Nanobody substitutions against a bacterial Hpt domain

A surface that mixes oily, aromatic and charged side chains sets a binder two chemical tasks: cover the nonpolar groups closely, and give any polar group that loses its water a new partner. The site considered here, a mostly helical face of a bacterial Hpt domain-containing protein, poses this problem to a nanobody (VHH).

Target sequence: MTGDGLSSPVDLSYLQEYTDGDTEMIASLLDVFRETVSESLEVLKSAIQDPSMASWKSAAHKLKGAAGYVGATHMKALCDTAQNMDEGTLEEKQARFNEILYSYERVTLFLKERKL

Starting nanobody: QVQLQESGGGLVMTGGSLRLSCAVSGRTSSVFGSAWFRQAPGKEREFVSGMHVLERKTYSADSVKDRFTISRDKTKNTVYLQMNSLKPEDTAVYYCAASRSIDPDAVPDLGGYDYWGQGTQVTVSS

Backbone model:
Amino acid sequence: MTGDGLSSPVDLSYLQEYTDGDTEMIASLLDVFRETVSESLEVLKSAIQDPSMASWKSAAHKLKGAAGYVGATHMKALCDTAQNMDEGTLEEKQARFNEILYSYERVTLFLKERKL
Amino acid sequence: QVQLQESGGGLVMTGGSLRLSCAVSGRTSSVFGSAWFRQAPGKEREFVSGMHVLERKTYSADSVKDRFTISRDKTKNTVYLQMNSLKPEDTAVYYCAASRSIDPDAVPDLGGYDYWGQGTQVTVSS
């Protein structure tokens, strides 16, 4: 891929190790990953305008866990940063959401290119 | 869509051993957690031992962790419970359970299981 000086958005060896290379189970875990991230991103986005940090932290935690088991280390780190916010302005939350969304788009492209 | 069938229960003397089997069929690629629970007469169903695809270690209740071992044969789609050094207090109906949850922390949680077998009786005599 052009511009491949950046680290891979996904390390699939995590999933291969967990499943002993079971391609059907890998596909099932990736389906759950996409569903979890889709749902949690919607919650995180809605929580930008919520002065309470409870929904924000909960969604960030779920995103962090999902990113972890697919080996999306950069996405996981962004979600960890968001999870650890004890407070935030609308602008700060929007920035954290945008970078998480962008990292997920990179993950999605990577998986699509491998027919996963 | 997932079916579980236990076997291997029976009567055994104190100090003896049994191996329970749980044949798993159907959409097995969506099962991420497996566990054994047991229920003695008049008692609540309780966690015995479990495993999850996202964790290398297994989980066991304190009362059995030195005596019972959960394992899986992926080629046979079968989950086992090896029960050693059996005691009369191990007498119960043993249930196999399977979970679609990706959360390994829920392995000991009764509410985290989507599919259950019919149970197999284990009776340990003195």

Residues are numbered sequentially along each chain, without an antibody numbering scheme. All structures and all effects on binding described here come from computation, and none has been measured.

In the starting model, the binder's CDR1 places F32 against target M25, S28 and L29, while S29 rests on target E24 and forms a backbone hydrogen bond to S28. In CDR2, V53 meets target T19 and M25, L54 meets Y18 and Y69, and R56 forms a salt bridge with E17. CDR3 lays I102 against target V32 and Y69, and framework K74 pairs with target D22. Each variant is compared with the parent sequence, the best design up to that point. Substitutions are always in the binder.

1. V31→L/F32→D/V53→I ranks far lower than the parent sequence. The variant cannot be placed reliably on the target, so only the old contacts are informative. V31 only grazes target M25, whereas F32 covers M25, S28 and L29, and V53 lies against T19 and M25. Replacing an aromatic ring with a carboxylate beside methionine and leucine is a plausible cause, since burying an unpaired charge is costly, but the three substitutions cannot be separated.

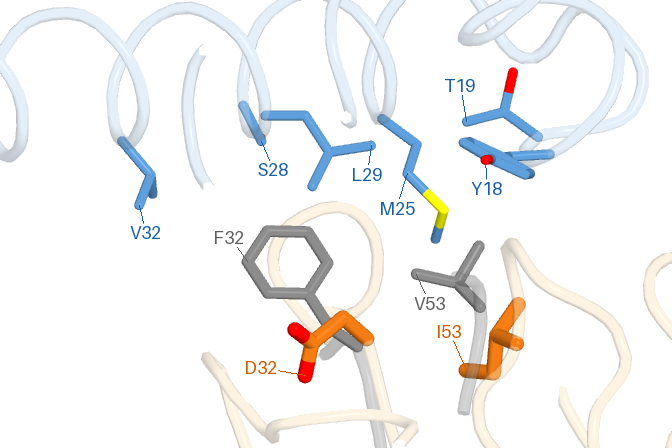
F32→D and V53→I laid onto the earlier design's pose near target T19, M25, S28 and L29, with old side chains gray, new ones orange and target residues blue. Only one of the repeated predictions is pictured each time, with dashes for its possible hydrogen bonds; the discussion ignores those that don't recur across predictions.

2. With L54→M, the modelled interaction gets weaker. Leucine at this CDR2 position sits against target Y18 and Y69, and the methionine variant yields no dependable complex. Both side chains are hydrophobic, but methionine is unbranched and more flexible, which suggests that shape matters beside these tyrosines as well as oiliness.

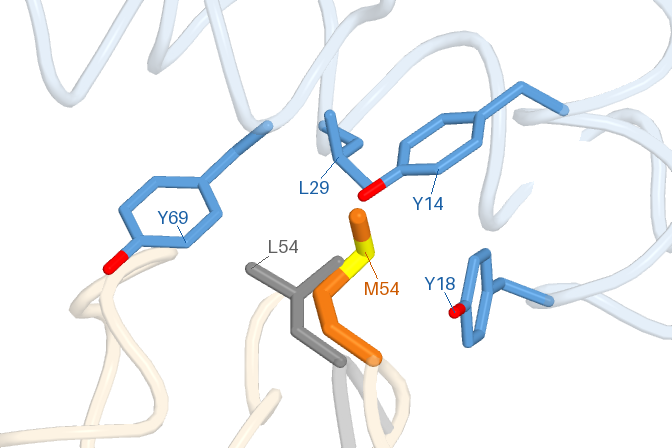
L54→M with target Y14, Y18, L29 and Y69.

3. H52→N/V53→I/A106→L outperforms the parent sequence in silico by a wide margin. In CDR2, H52 has no lasting contact, while N52 hydrogen-bonds to target Y69. I53 only brushes M25, making less contact than the valine, and CDR3 position 106 touches the target neither before nor after. Nearby, binder L54 now also reaches target L29, and E55 both leans on Y69 and hydrogen-bonds to it. Binder S29 gives up its bond to S28, and K74 leaves D22. CDR2 seems to settle differently around Y69, though no single substitution can be credited yet. All three are carried forward.

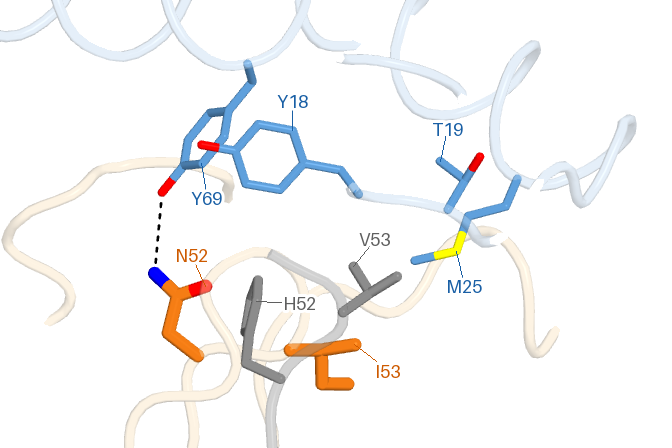
V53→I and H52→N with target Y18, T19, M25 and Y69.

4. N52→H leaves predicted binding essentially unchanged. The restored histidine only skims target Y69 and loses the hydrogen bond, while binder K74 switches its salt bridge from target D20 to D22. The asparagine's bond therefore seems dispensable, perhaps because water serves an exposed tyrosine about as well. The preceding gain more likely comes from I53, L106 or both, although their contacts do not show how. The parent sequence keeps N52.

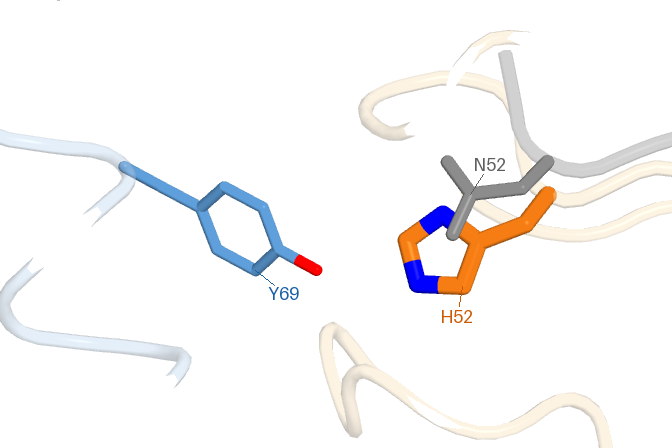
N52→H beside target Y69.

5. L54→F underperforms badly in silico. Phenylalanine touches the same target residues as leucine, Y18, L29 and Y69, but its neighbors change. Binder E55 loses its hydrogen bond to Y69, and R56 loses both a bond to the backbone of target E17 and a salt bridge with D20. New contacts from binder N52 to Y69 and from D103 to K62 do not compensate. The larger ring probably displaces CDR2, preserving its own contacts at the expense of the loop's polar ones.

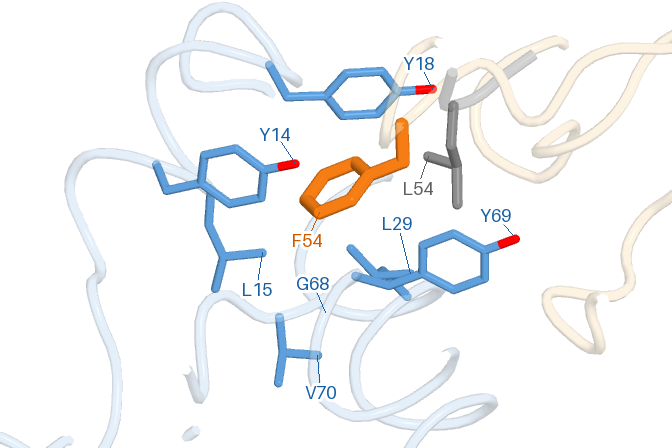
L54→F among target Y14, L15, Y18, L29 and Y69.

6. For E55→V/I102→M, predicted binding is sharply reduced. No convincing arrangement of the two proteins emerges. In the parent sequence, E55 hydrogen-bonds to target Y69 and I102 nestles among L29, V32, A66 and Y69. Valine cannot form that side-chain bond, and methionine exchanges a compact branched shape for a flexible chain. Either could be responsible, and both alter a partner of Y69.

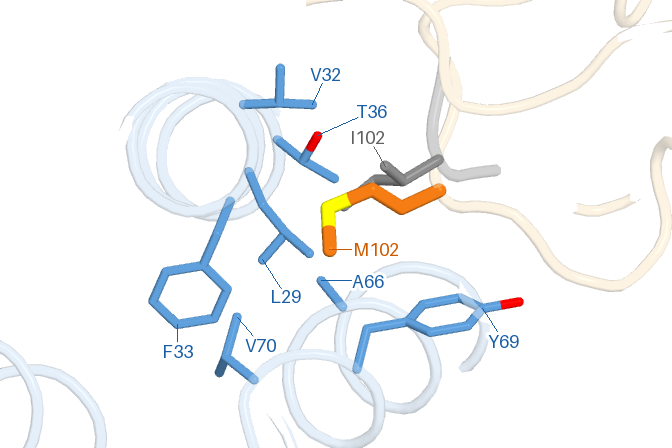
I102→M with target L29, V32, F33, A66 and Y69.

7. L54→I/I102→P/D105→L ranks much lower. Its position on the target is uncertain. The substitutions reshape two hydrophobic side chains that both meet target L29 and Y69, and remove the carboxylate with which D105 hydrogen-bonds to target H61. Proline also restricts the CDR3 backbone. With so much altered together, the loss cannot be assigned to one position.

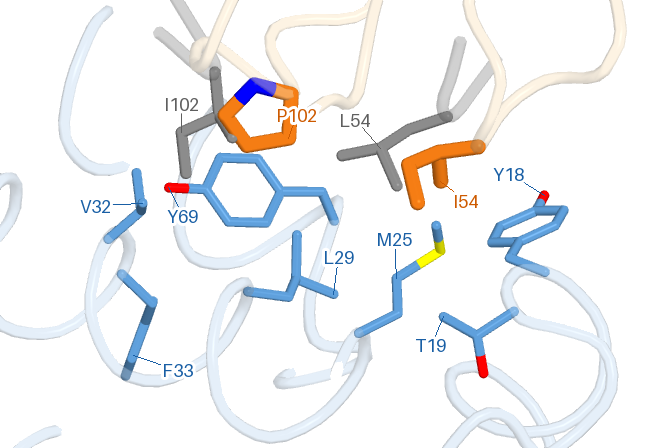
I102→P and L54→I near target Y18, L29, V32 and Y69.

8. With G33→A/G111→R, the modelled interaction gets stronger. Neither position, in CDR1 and CDR3 respectively, makes a persistent target contact before or after. The one gain is elsewhere, where binder D103 now lies against target K62. Replacing glycine narrows the conformations open to a backbone, so the loops may be better held in shape, but this is an inference and the two substitutions are not tested apart. Both join the parent sequence.

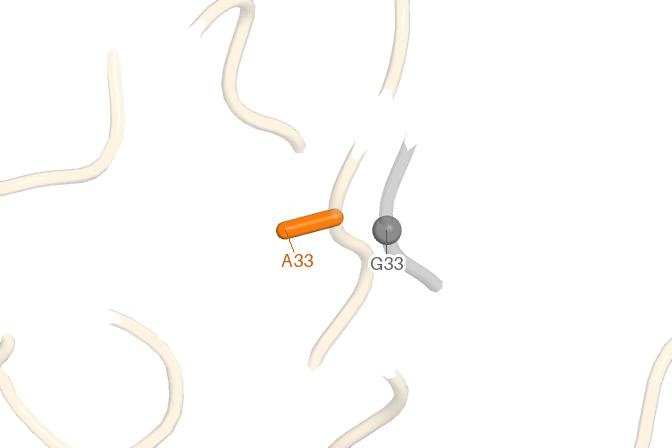
G33→A, with no target residue close enough to be drawn.

9. D114→Q improves predicted binding. Both aspartate and glutamine at this position late in CDR3 stay clear of the target, and the contacts do not explain the result. Removing a negative charge might suit a site with several acidic residues, or might affect the loop's own conformation. Q114 is carried forward.

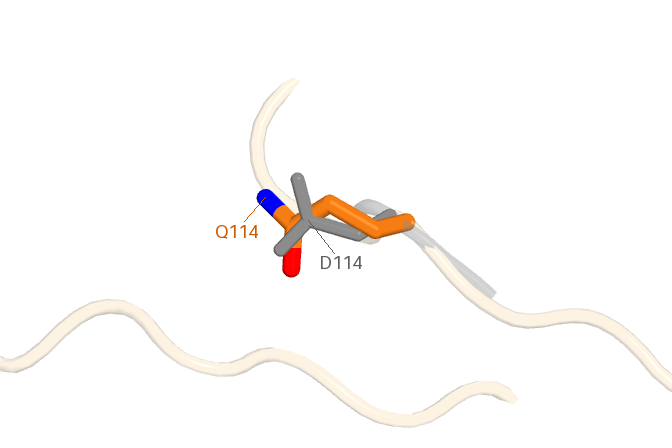
D114→Q, with no target residue near enough to appear.

10. S29→Y/F32→L/R56→S falls far below the parent sequence in silico. The model offers no trustworthy binding geometry. In the parent, the binder's small S29 fits against target E24 and M25, F32 spans M25, S28, L29 and V32, and R56 pairs with D20. The variant adds bulk at the first position, reduces it at the second and removes the charge at the third, and any of these could contribute.

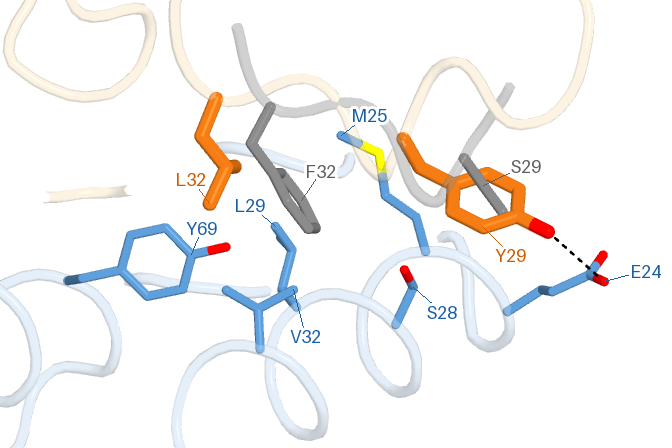
F32→L and S29→Y with target E24, M25, S28, L29 and V32.

11. L54→Q/I102→F greatly weakens the modelled interaction. The complex is too uncertain for new contacts to be read. Glutamine brings a polar amide to where leucine meets target Y18, L29 and Y69, and phenylalanine brings a broad ring to where isoleucine fits among L29, V32, A66 and Y69. Poor burial of the amide and crowding by the ring are both reasonable explanations.

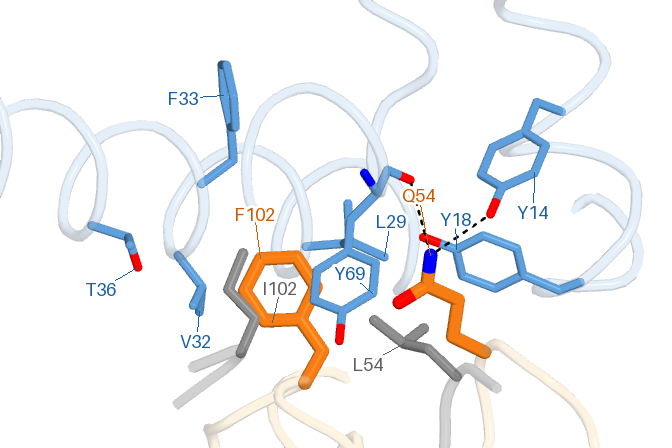
I102→F and L54→Q with target Y18, L29, V32, F33 and Y69.

12. Under I53→V/R100→E/D103→K, predicted binding drops steeply. In CDR3, R100 has a salt bridge with target E35 and D103 has one with target K62. After the charge reversals, neither position holds a contact, as expected when like charges face each other. V53 touches target Y18, in place of isoleucine's slight contact with M25. Also lost are the contacts of binder S30 with S28, F32 with V32, and N52 with Y69. The reversals are the natural suspects, though the return to valine may share the cost.

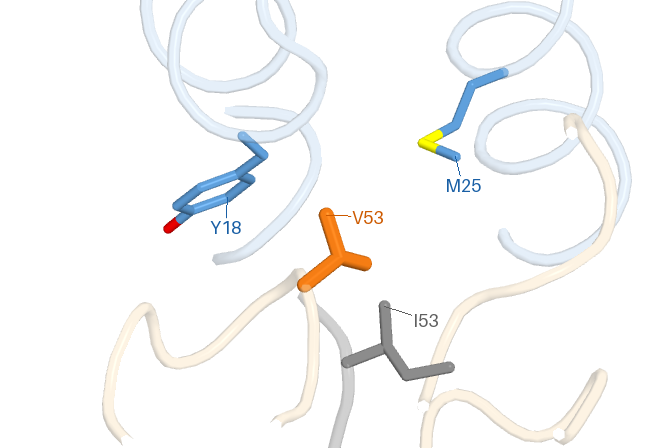
I53→V with target Y18 and M25.

13. F32→W ranks far lower. Tryptophan reaches the same target residues as phenylalanine, M25, S28, L29 and V32, yet binder S30 loses its hydrogen bond to S28 and P104 loses contact with H61. Since both CDR1 and CDR3 are affected, the larger indole may shift how the whole nanobody sits. A bigger aromatic surface finds no additional partner here.

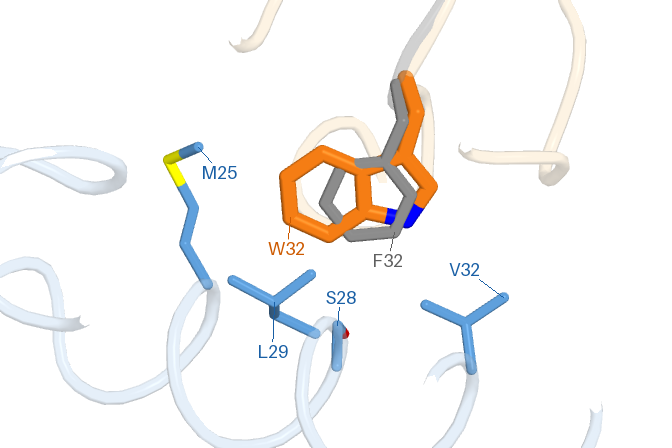
F32→W against target M25, S28, L29 and V32.

14. R56→G/S99→A/P104→T reduces predicted binding. Glycine gives up the salt bridge from R56 to target D20. P104 rests against target H61 and K62, whereas threonine only grazes Y69, and position 99 stays out of contact throughout. Binder R100 gains a contact with target V32, which does not offset the changes. The lost charge pair and the lost proline ring may both matter.

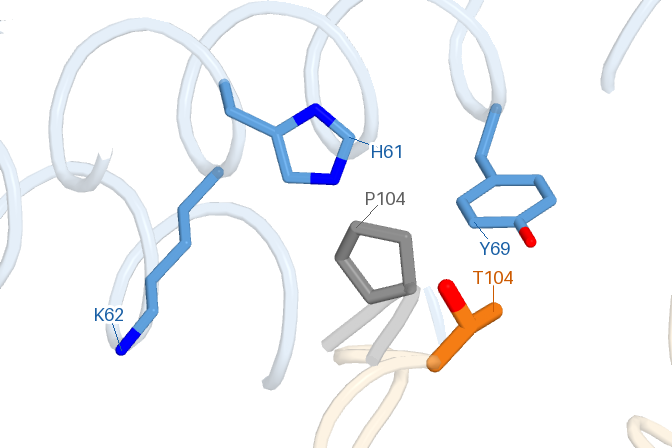
P104→T with target H61, K62 and Y69.

15. L54→I makes the modelled interaction much weaker. Isoleucine keeps target Y18 and Y69 but no longer reaches L29, while binder S30 loses its bond to S28 and R56 its salt bridge with D20. The two isomers have the same size, but isoleucine branches closer to the backbone. Together with the methionine and phenylalanine results, this suggests that the position needs leucine's particular shape.

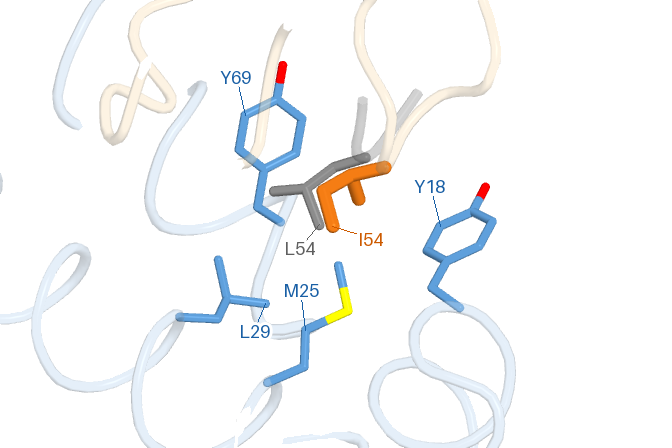
L54→I with target Y18, M25, L29 and Y69.

The best design overall is variant 9, which carries G33→A/H52→N/V53→I/A106→L/G111→R/D114→Q. It ranks far higher than the starting nanobody, and its interface is predicted with confidence.

Final nanobody: QVQLQESGGGLVMTGGSLRLSCAVSGRTSSVFASAWFRQAPGKEREFVSGMNILERKTYSADSVKDRFTISRDKTKNTVYLQMNSLKPEDTAVYYCAASRSIDPDLVPDLRGYQYWGQGTQVTVSS

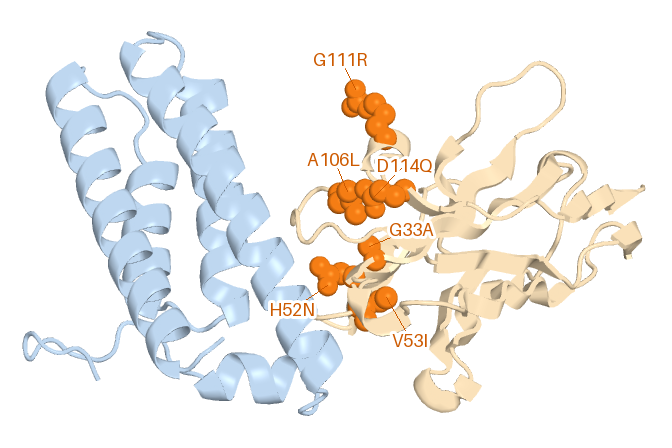
The whole final complex, with the target pale blue, the binder pale orange and side chains that differ from the start as orange spheres.

For this target, the predictions favor a closely fitted hydrophobic center made of binder F32, L54 and I102, which all meet target L29 and between them cover Y18, M25, V32, A66 and Y69. Position 54 prefers leucine to methionine, phenylalanine or isoleucine, and position 32 prefers phenylalanine to tryptophan. Isoleucine is the best-supported choice at 102, although its alternatives appear only alongside other substitutions.

Around that center, the favored model matches charges: binder R56 and K74 with target D20, R100 with E35, and D103 with K62. Binder S30, E55 and D105 hydrogen-bond to target S28, Y69 and H61 respectively, and P104 rests on H61 and K62. None of these is tested singly, while position 52 accepts either asparagine or histidine.

The predictions argue against enlarging or reshaping the central side chains and, less directly, against making them polar or removing or reversing the surrounding charges. The computed gains come from variants that leave the center intact and change positions with little or no target contact.